Biochemist: What surface of the target does this nanobody cover?

Structural biologist: A patch of strands and neighbouring loops on a Wzt C-terminal domain-containing protein from a Chloroflexota bacterium. Every structure and outcome here is computed, and none is confirmed by experiment.

Biochemist: Here are the sequences, numbered sequentially, with no antibody scheme.

Target: MPPVIKAAFICDYALTSDDGKLSAMGIFSNINFPTMPNAYPRFFVVIILSLDEGGHPVSLGIVDAFGQQMLEDQPAVDVQVDVPGTDTNLVIDFNNLPFNQPGIHQVQLFLDGLLIHSVPLSVQILTIPNQQPSRPN

Starting nanobody: QVQLQESGGGLVQAGGSLRLSCVASGRNISDDYMVWFRQAPGKERKFVAAIYQDDLYYAESVKGRFTISRDNAKNTVHLQMNSLKPEDTAVYYCHSEDLEEIKEYWGKGTQVTVSS

In silico complex, binder last:
Amino acid sequence: MPPVIKAAFICDYALTSDDGKLSAMGIFSNINFPTMPNAYPRFFVVIILSLDEGGHPVSLGIVDAFGQQMLEDQPAVDVQVDVPGTDTNLVIDFNNLPFNQPGIHQVQLFLDGLLIHSVPLSVQILTIPNQQPSRPN
Amino acid sequence: QVQLQESGGGLVQAGGSLRLSCVASGRNISDDYMVWFRQAPGKERKFVAAIYQDDLYYAESVKGRFTISRDNAKNTVHLQMNSLKPEDTAVYYCHSEDLEEIKEYWGKGTQVTVSS
Repeated sequence: MPPVIKAAFICDYALTSDDGKLSAMGIFSNINFPTMPNAYPRFFVVIILSLDEGGHPVSLGIVDAFGQQMLEDQPAVDVQVDVPGTDTNLVIDFNNLPFNQPGIHQVQLFLDGLLIHSVPLSVQILTIPNQQPSRPN
Repeated sequence: QVQLQESGGGLVQAGGSLRLSCVASGRNISDDYMVWFRQAPGKERKFVAAIYQDDLYYAESVKGRFTISRDNAKNTVHLQMNSLKPEDTAVYYCHSEDLEEIKEYWGKGTQVTVSS
């Protein structure tokens, strides 16, 4: 049976509480930097999957707008599913991730070595001059 | 509907020059992240050059030989290709990214062939 992606997003912070509930705060799809290159202090990738029974190698990649891989070591986990139809929550944080150019980046989800999902992340430079004379004299 | 149309490709001898153009319709591309990619037969599509605001980006293999520019009045992006090499032979694709709405657009490509 094909995998089901129930949610996939990027946020400022995510945690799983002791009762197994997932909380996410500050979901976003854009980063604005005043200059480039730059590094983003911290963000989380949250993925909720429904998988067939058995073991599934899962990994993440991030490609920039040029198609180049950004991660030296891709986070990976072997997900074991004993009961089909139960959800698997993946919460991966990235600290001081460098960005070398703007554009639409993709956070890539690999299952069994195959790309099954991408989350777009738009990276912009916030240096465009105000095109209106908006400052009062 | 948004369309990107490349032009200016062709056959040229090594050391020669070509100027590619990408004209957009259905969308103003003046604030877009505009990218040229190229794809040689049997190979993956590769980054060539990009322009965003006043910033220019180049693949190392084309620095000093290629120049990307934009004419916002004509809703057009150009790629000036000088000192062409046989390795530059590829289909060249114009790519536009709307970073606010997170949308991408692709042209159909124009063939560049550099003979030795």

Suppose someone swaps in N28->T in the nanobody's CDR1 and E100->D in CDR3. Is that an upgrade?

Structural biologist: More of a predicted wash, so the parent sequence, our best so far, stays. Position 28 has no stable contact either way. E100 grazes target N30 and Q124, while the shorter D100 and the nanobody's L99 backbone both hydrogen-bond to Q124, without evident benefit.

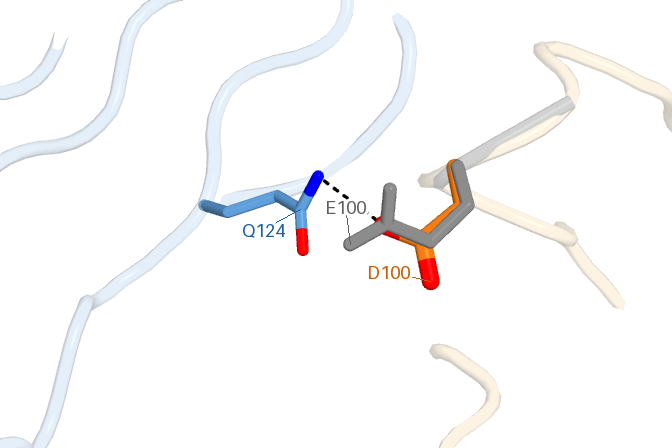
E100->D beside target Q124, with the old side chain gray, the new one orange and target residues blue. These views use one predicted model apiece and draw its polar contacts as dashes; only those that persist from model to model count as bonds in the text.

Biochemist: Do Y57->F in CDR2 and L99->T in CDR3 favour or disfavour binding?

Structural biologist: They strongly disfavour it in the prediction, which finds no reliable pose. In the parent, Y57 lies against target F66, Q101 and P102. L99 rests on target G103, I104 and Q124, its backbone bonding to N30 and S122. Small, polar threonine may fill that space poorly.

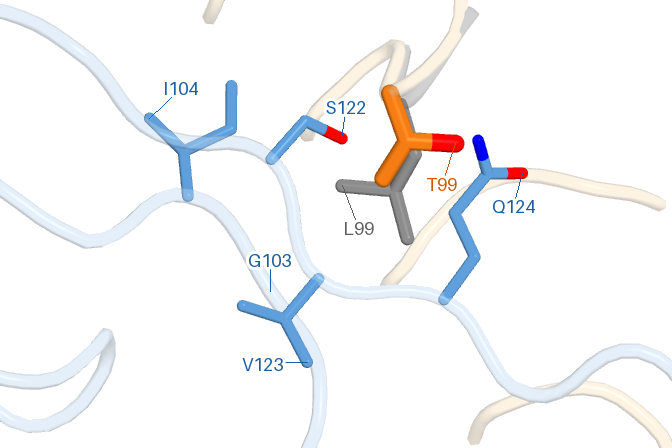
L99->T overlaid on the earlier pose, near target G103, I104 and Q124.

Biochemist: Would Y33->F in CDR1, with E100->D, improve our hit?

Structural biologist: Yes, a large predicted improvement, and this variant becomes the parent. F33 keeps tyrosine's contacts with target A65, F66, P102 and G103, D100 bonds to Q124, and the nanobody's A50 now meets F66. Since D100 changed little alongside T28, I suspect this nonpolar patch prefers a ring without the hydroxyl.

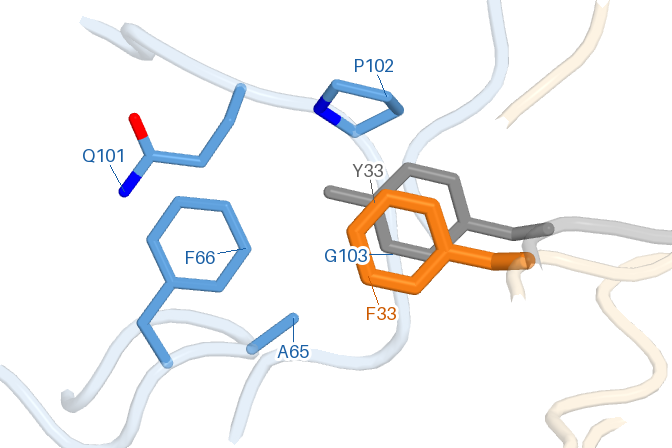
Y33->F among target A65, F66, P102 and G103.

Biochemist: Are D54->I in CDR2 and I102->K in CDR3 tolerated?

Structural biologist: No, much predicted affinity is lost, and the pose is uncertain. D54 has no lasting contact, but I102 nestles against target S29, I104, P120 and S122, where lysine's charge may be hard to bury.

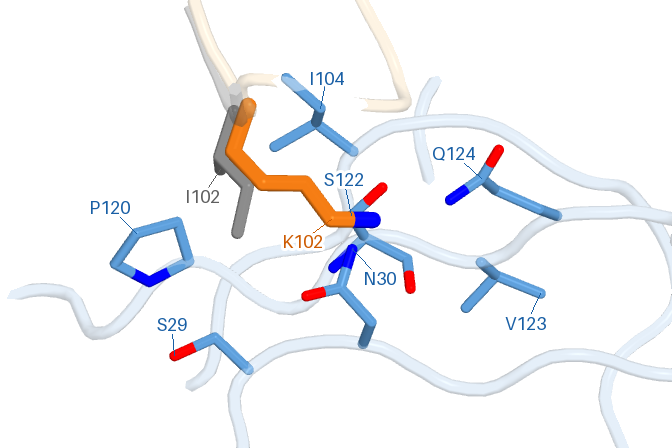
I102->K superimposed on the earlier pose, near target S29, I104, P120 and S122.

Biochemist: What do Y57->R and I102->L do to affinity?

Structural biologist: They lower it, as modelled. R57 keeps target F66 and trades P102 for hydrogen bonds to Q101 and the N100 backbone. L102, branched differently from isoleucine, loses target S29. The new bonds apparently don't repay the lost packing.

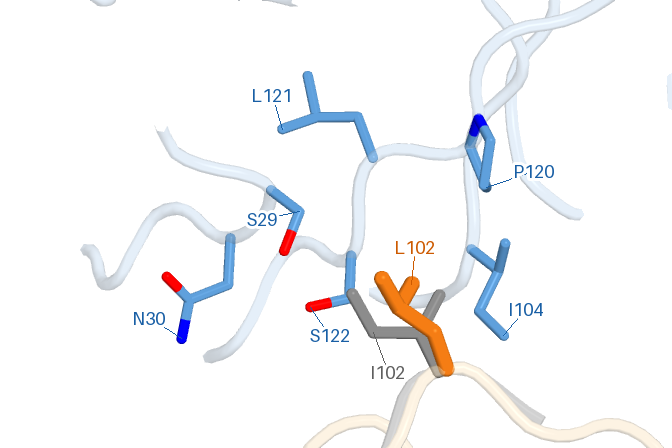
I102->L with target S29, I104, P120 and S122.

Biochemist: Briefly: F33->W with D100->S, and binding?

Structural biologist: Badly impaired in the prediction, with no dependable pose. Tryptophan may crowd phenylalanine's spot by target F66 and P102, and serine may miss aspartate's bond to Q124.

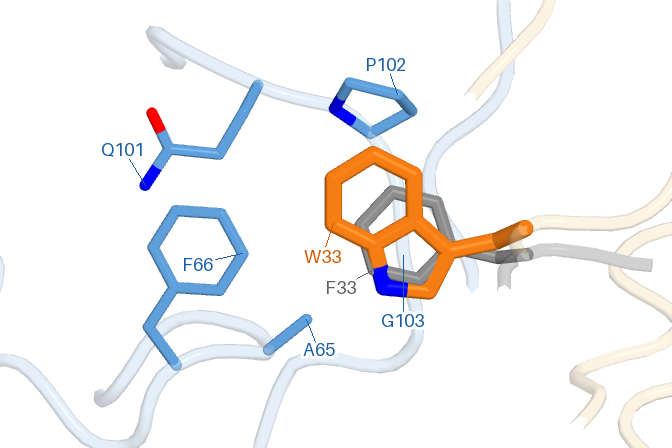
F33->W beside target A65, F66 and P102.

Biochemist: Suppose we take Y57->T and L99->D. An upgrade?

Structural biologist: No, a steep predicted downgrade, without a convincing pose. Threonine probably can't span target F66 and P102 as tyrosine does, and aspartate would bring charge to leucine's seat on I104.

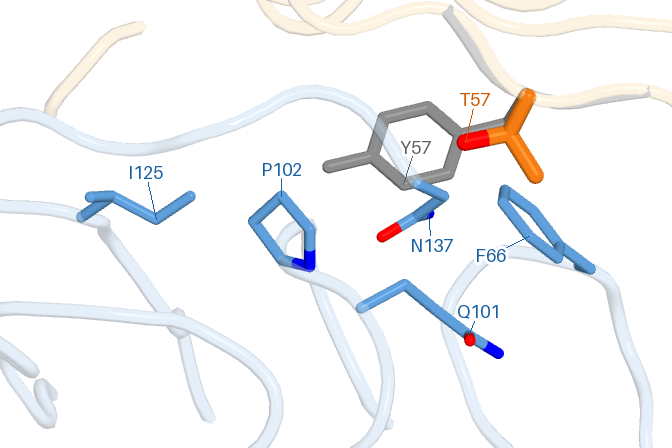
Y57->T placed on the earlier pose, near target F66, Q101 and P102.

Biochemist: Do Y52->F in CDR2 and D98->L in CDR3 favour binding?

Structural biologist: They're predicted to disfavour it heavily. Y52 touches target P102 and I125, whereas F52 keeps only P102. Position 98 just brushes target I104 either way. The nanobody's Q53 also loses its bond to the I125 backbone, and its E104 leaves target I104. Perhaps the hydroxyl helps hold CDR2 in place.

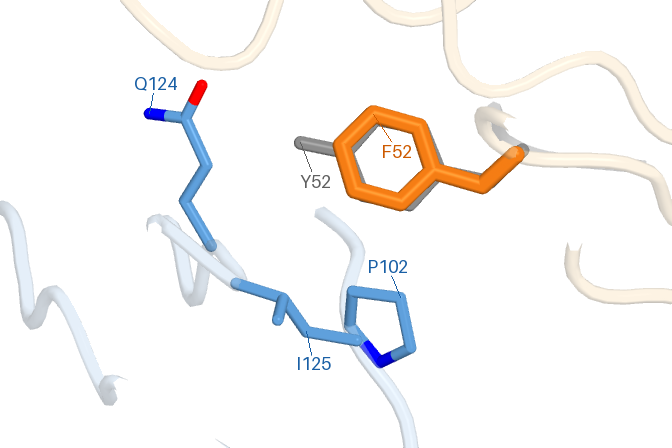
Y52->F beside target P102, Q124 and I125.

Biochemist: Would Q53->R in CDR2 and E97->L in CDR3 improve our hit?

Structural biologist: No, a major computed setback, with no trustworthy pose. Q53 bonds to the backbone of target I125, while E97 leans on target I104 and bonds to its backbone. Leucine's side chain cannot hydrogen-bond, though arginine may also fit poorly.

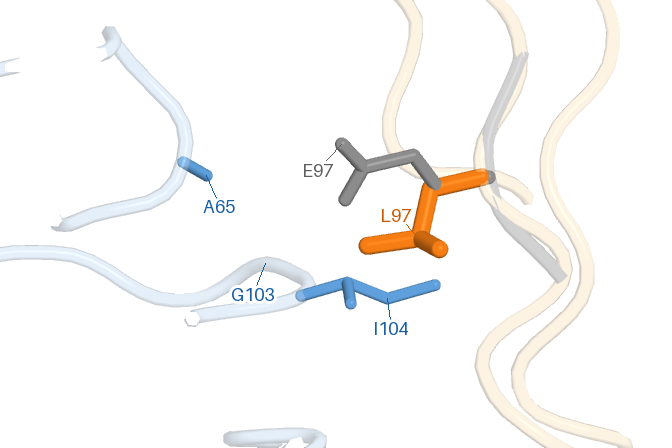
E97->L overlaid on the earlier pose, near target A65, G103 and I104.

Biochemist: Is F33->L with E97->L tolerated?

Structural biologist: No, predicted affinity falls sharply and the pose is unresolved. L33 would offer target F66 and P102 a smaller nonpolar group. This variant shares L97 with the previous one, which casts suspicion on losing the bond to target I104.

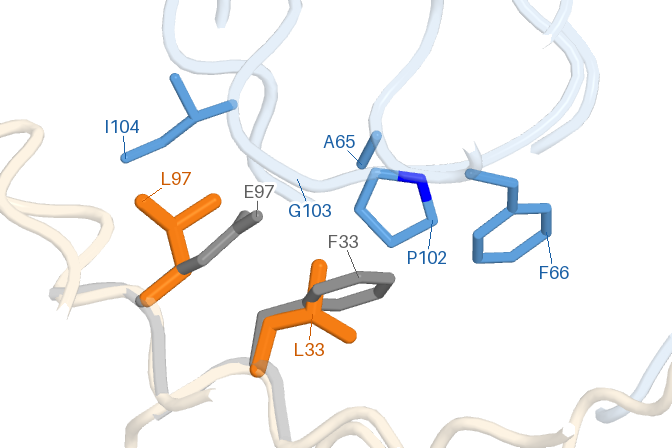
F33->L and E97->L set on the earlier pose, near target F66, P102 and I104.

Biochemist: What do L99->Q and D100->H do to affinity?

Structural biologist: They lower it greatly in the model, which settles on no pose. Glutamine would put a polar amide against target I104, and bulkier histidine may not reproduce aspartate's bond to Q124.

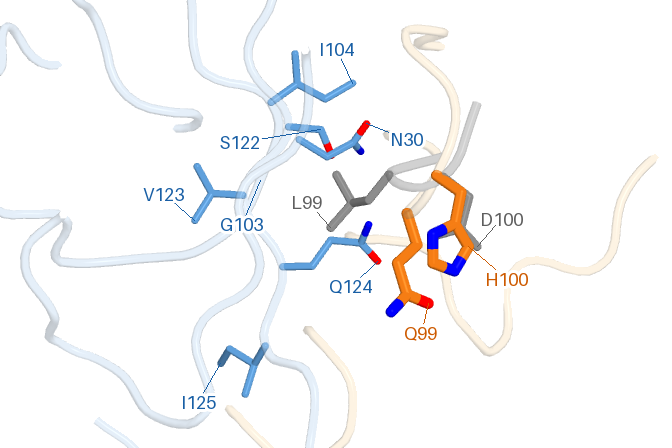
L99->Q and D100->H superimposed on the earlier pose, near target N30, I104 and Q124.

Biochemist: Briefly: Y52->F with D55->P, both in CDR2?

Structural biologist: Predicted binding is severely impaired, and the pose is unreliable. D55 only skims target I125, but proline could distort the loop, while position 52 again lacks its hydroxyl beside that residue.

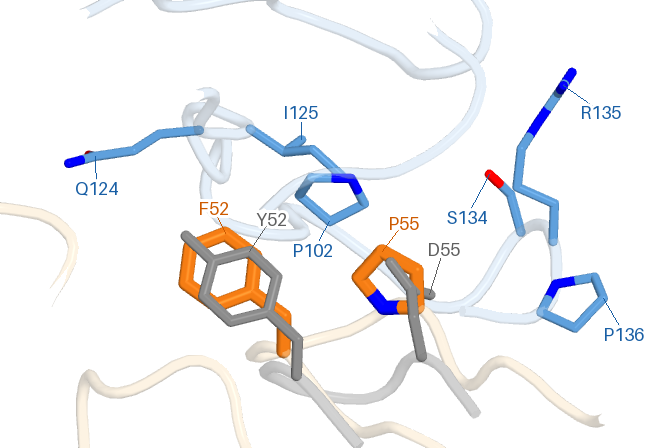
Y52->F and D55->P with target P102, Q124 and I125.

Biochemist: Suppose we swap in F33->Y and Y57->F. An upgrade?

Structural biologist: No, a large predicted downgrade. Position 33 loses target A65, and position 57 loses F66 while keeping P102. The nanobody's Q53 and E104 also let go of target I125 and I104. That fits a hydroxyl being unwelcome at 33 or useful at 57, but I can't separate the two.

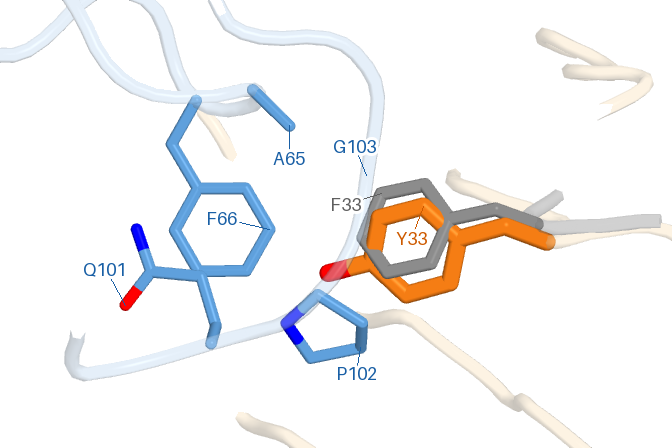
F33->Y among target A65, F66, P102 and G103.

Biochemist: Do A50->I in CDR2 and L99->E favour binding?

Structural biologist: They strongly disfavour it, by the prediction, leaving no credible pose. Alanine already touches target F66, so isoleucine may not fit, and glutamate would replace leucine's nonpolar contact with I104 by a charge.

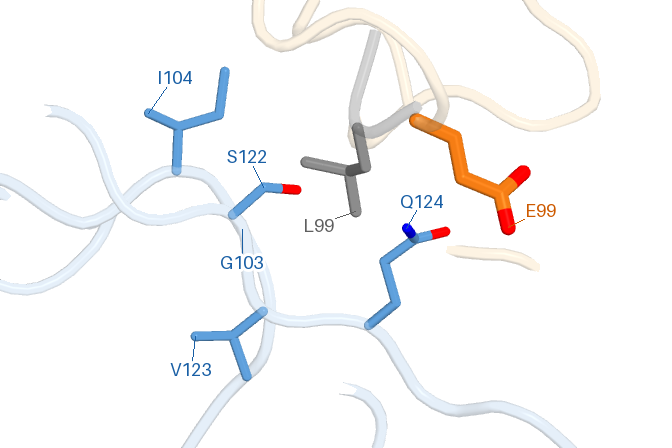
L99->E placed on the earlier pose, near target G103, I104 and Q124.

Biochemist: Would N28->T with F33->L improve our hit?

Structural biologist: Yes, a clear predicted improvement, making this the parent sequence. T28 has no stable contact. L33 keeps target F66 and P102 but gives up A65 and G103. The nanobody's Y52 gains a bond to the target I125 backbone, while its E104 leaves I104. Smaller leucine may let CDR2 settle better, though neither substitution is isolated.

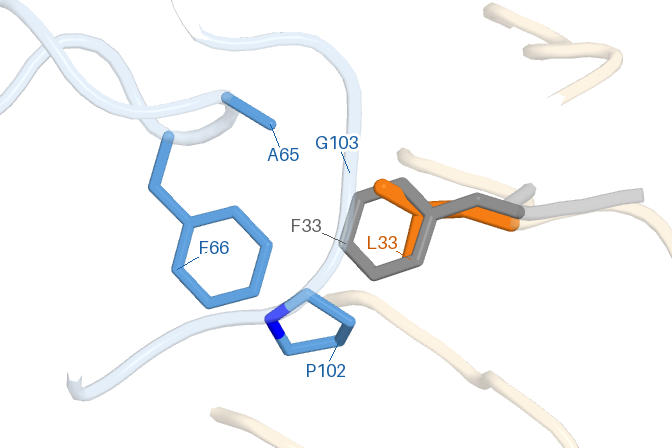
F33->L with target A65, F66, P102 and G103.

Biochemist: Are Y52->F and L99->I tolerated?

Structural biologist: No, the predicted loss is large. F52 touches target P102 and Q124 but loses both packing and hydrogen bonding with I125. I99 keeps target G103, Q124 and the S122 bond, yet loses I104 and the N30 bond, so side-chain shape may matter here too.

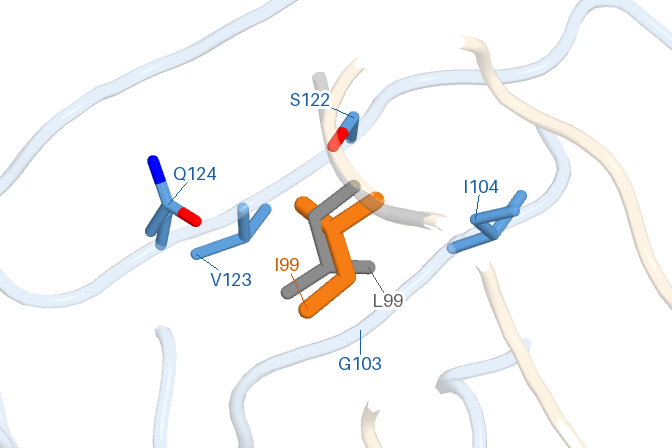
L99->I near target G103, I104, S122 and Q124.

Biochemist: What do A50->Q and E97->D do to affinity?

Structural biologist: They lower it steeply, as computed, with no secure pose. Glutamine may crowd target F66, and aspartate, though still charged, may be too short to reach the I104 backbone.

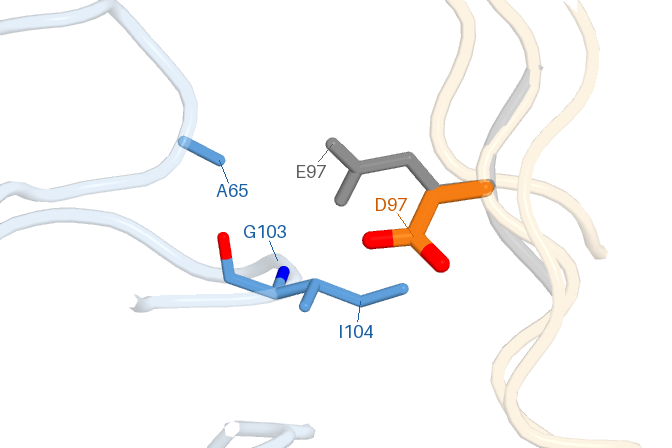
E97->D overlaid on the earlier pose, near target A65, G103 and I104.

Biochemist: Which design comes out best?

Structural biologist: The one carrying N28->T, Y33->L and E100->D. It has a confident modelled interface and is predicted to bind far better than the start.

Final nanobody: QVQLQESGGGLVQAGGSLRLSCVASGRTISDDLMVWFRQAPGKERKFVAAIYQDDLYYAESVKGRFTISRDNAKNTVHLQMNSLKPEDTAVYYCHSEDLDEIKEYWGKGTQVTVSS

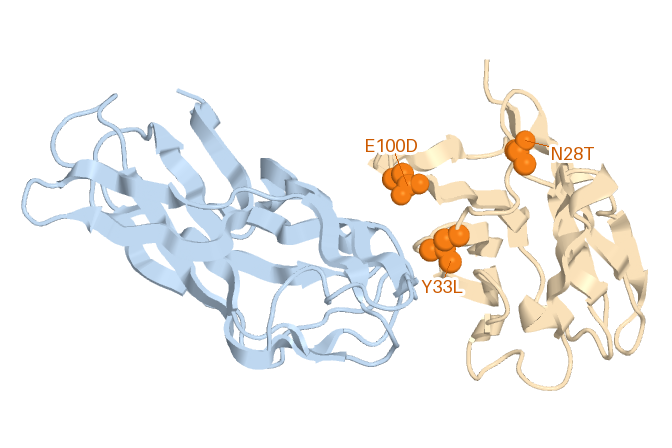
The final complex, with the target pale blue, the binder pale orange and side chains that differ from the start as orange spheres.

Biochemist: So what does this target want from a binder?

Structural biologist: The predictions favour covering target F66 and P102 with a modest nonpolar side chain at 33, supported by the nanobody's framework F47, small A50 and aromatic Y57. They favour L99 and I102 around target I104, with the L99 backbone bonding to target N30 and S122. Hydrogen bonds complete the fit: Y52 and Q53 to the target I125 backbone, E97 to the I104 backbone, and D100 to Q124.

They argue against polar or reshaped side chains at 99 and 102, extra bulk at 33 or 50, replacing tyrosine at 52 or 57, and shortening or neutralising E97. Because the substitutions come in pairs, each of these preferences remains an inference.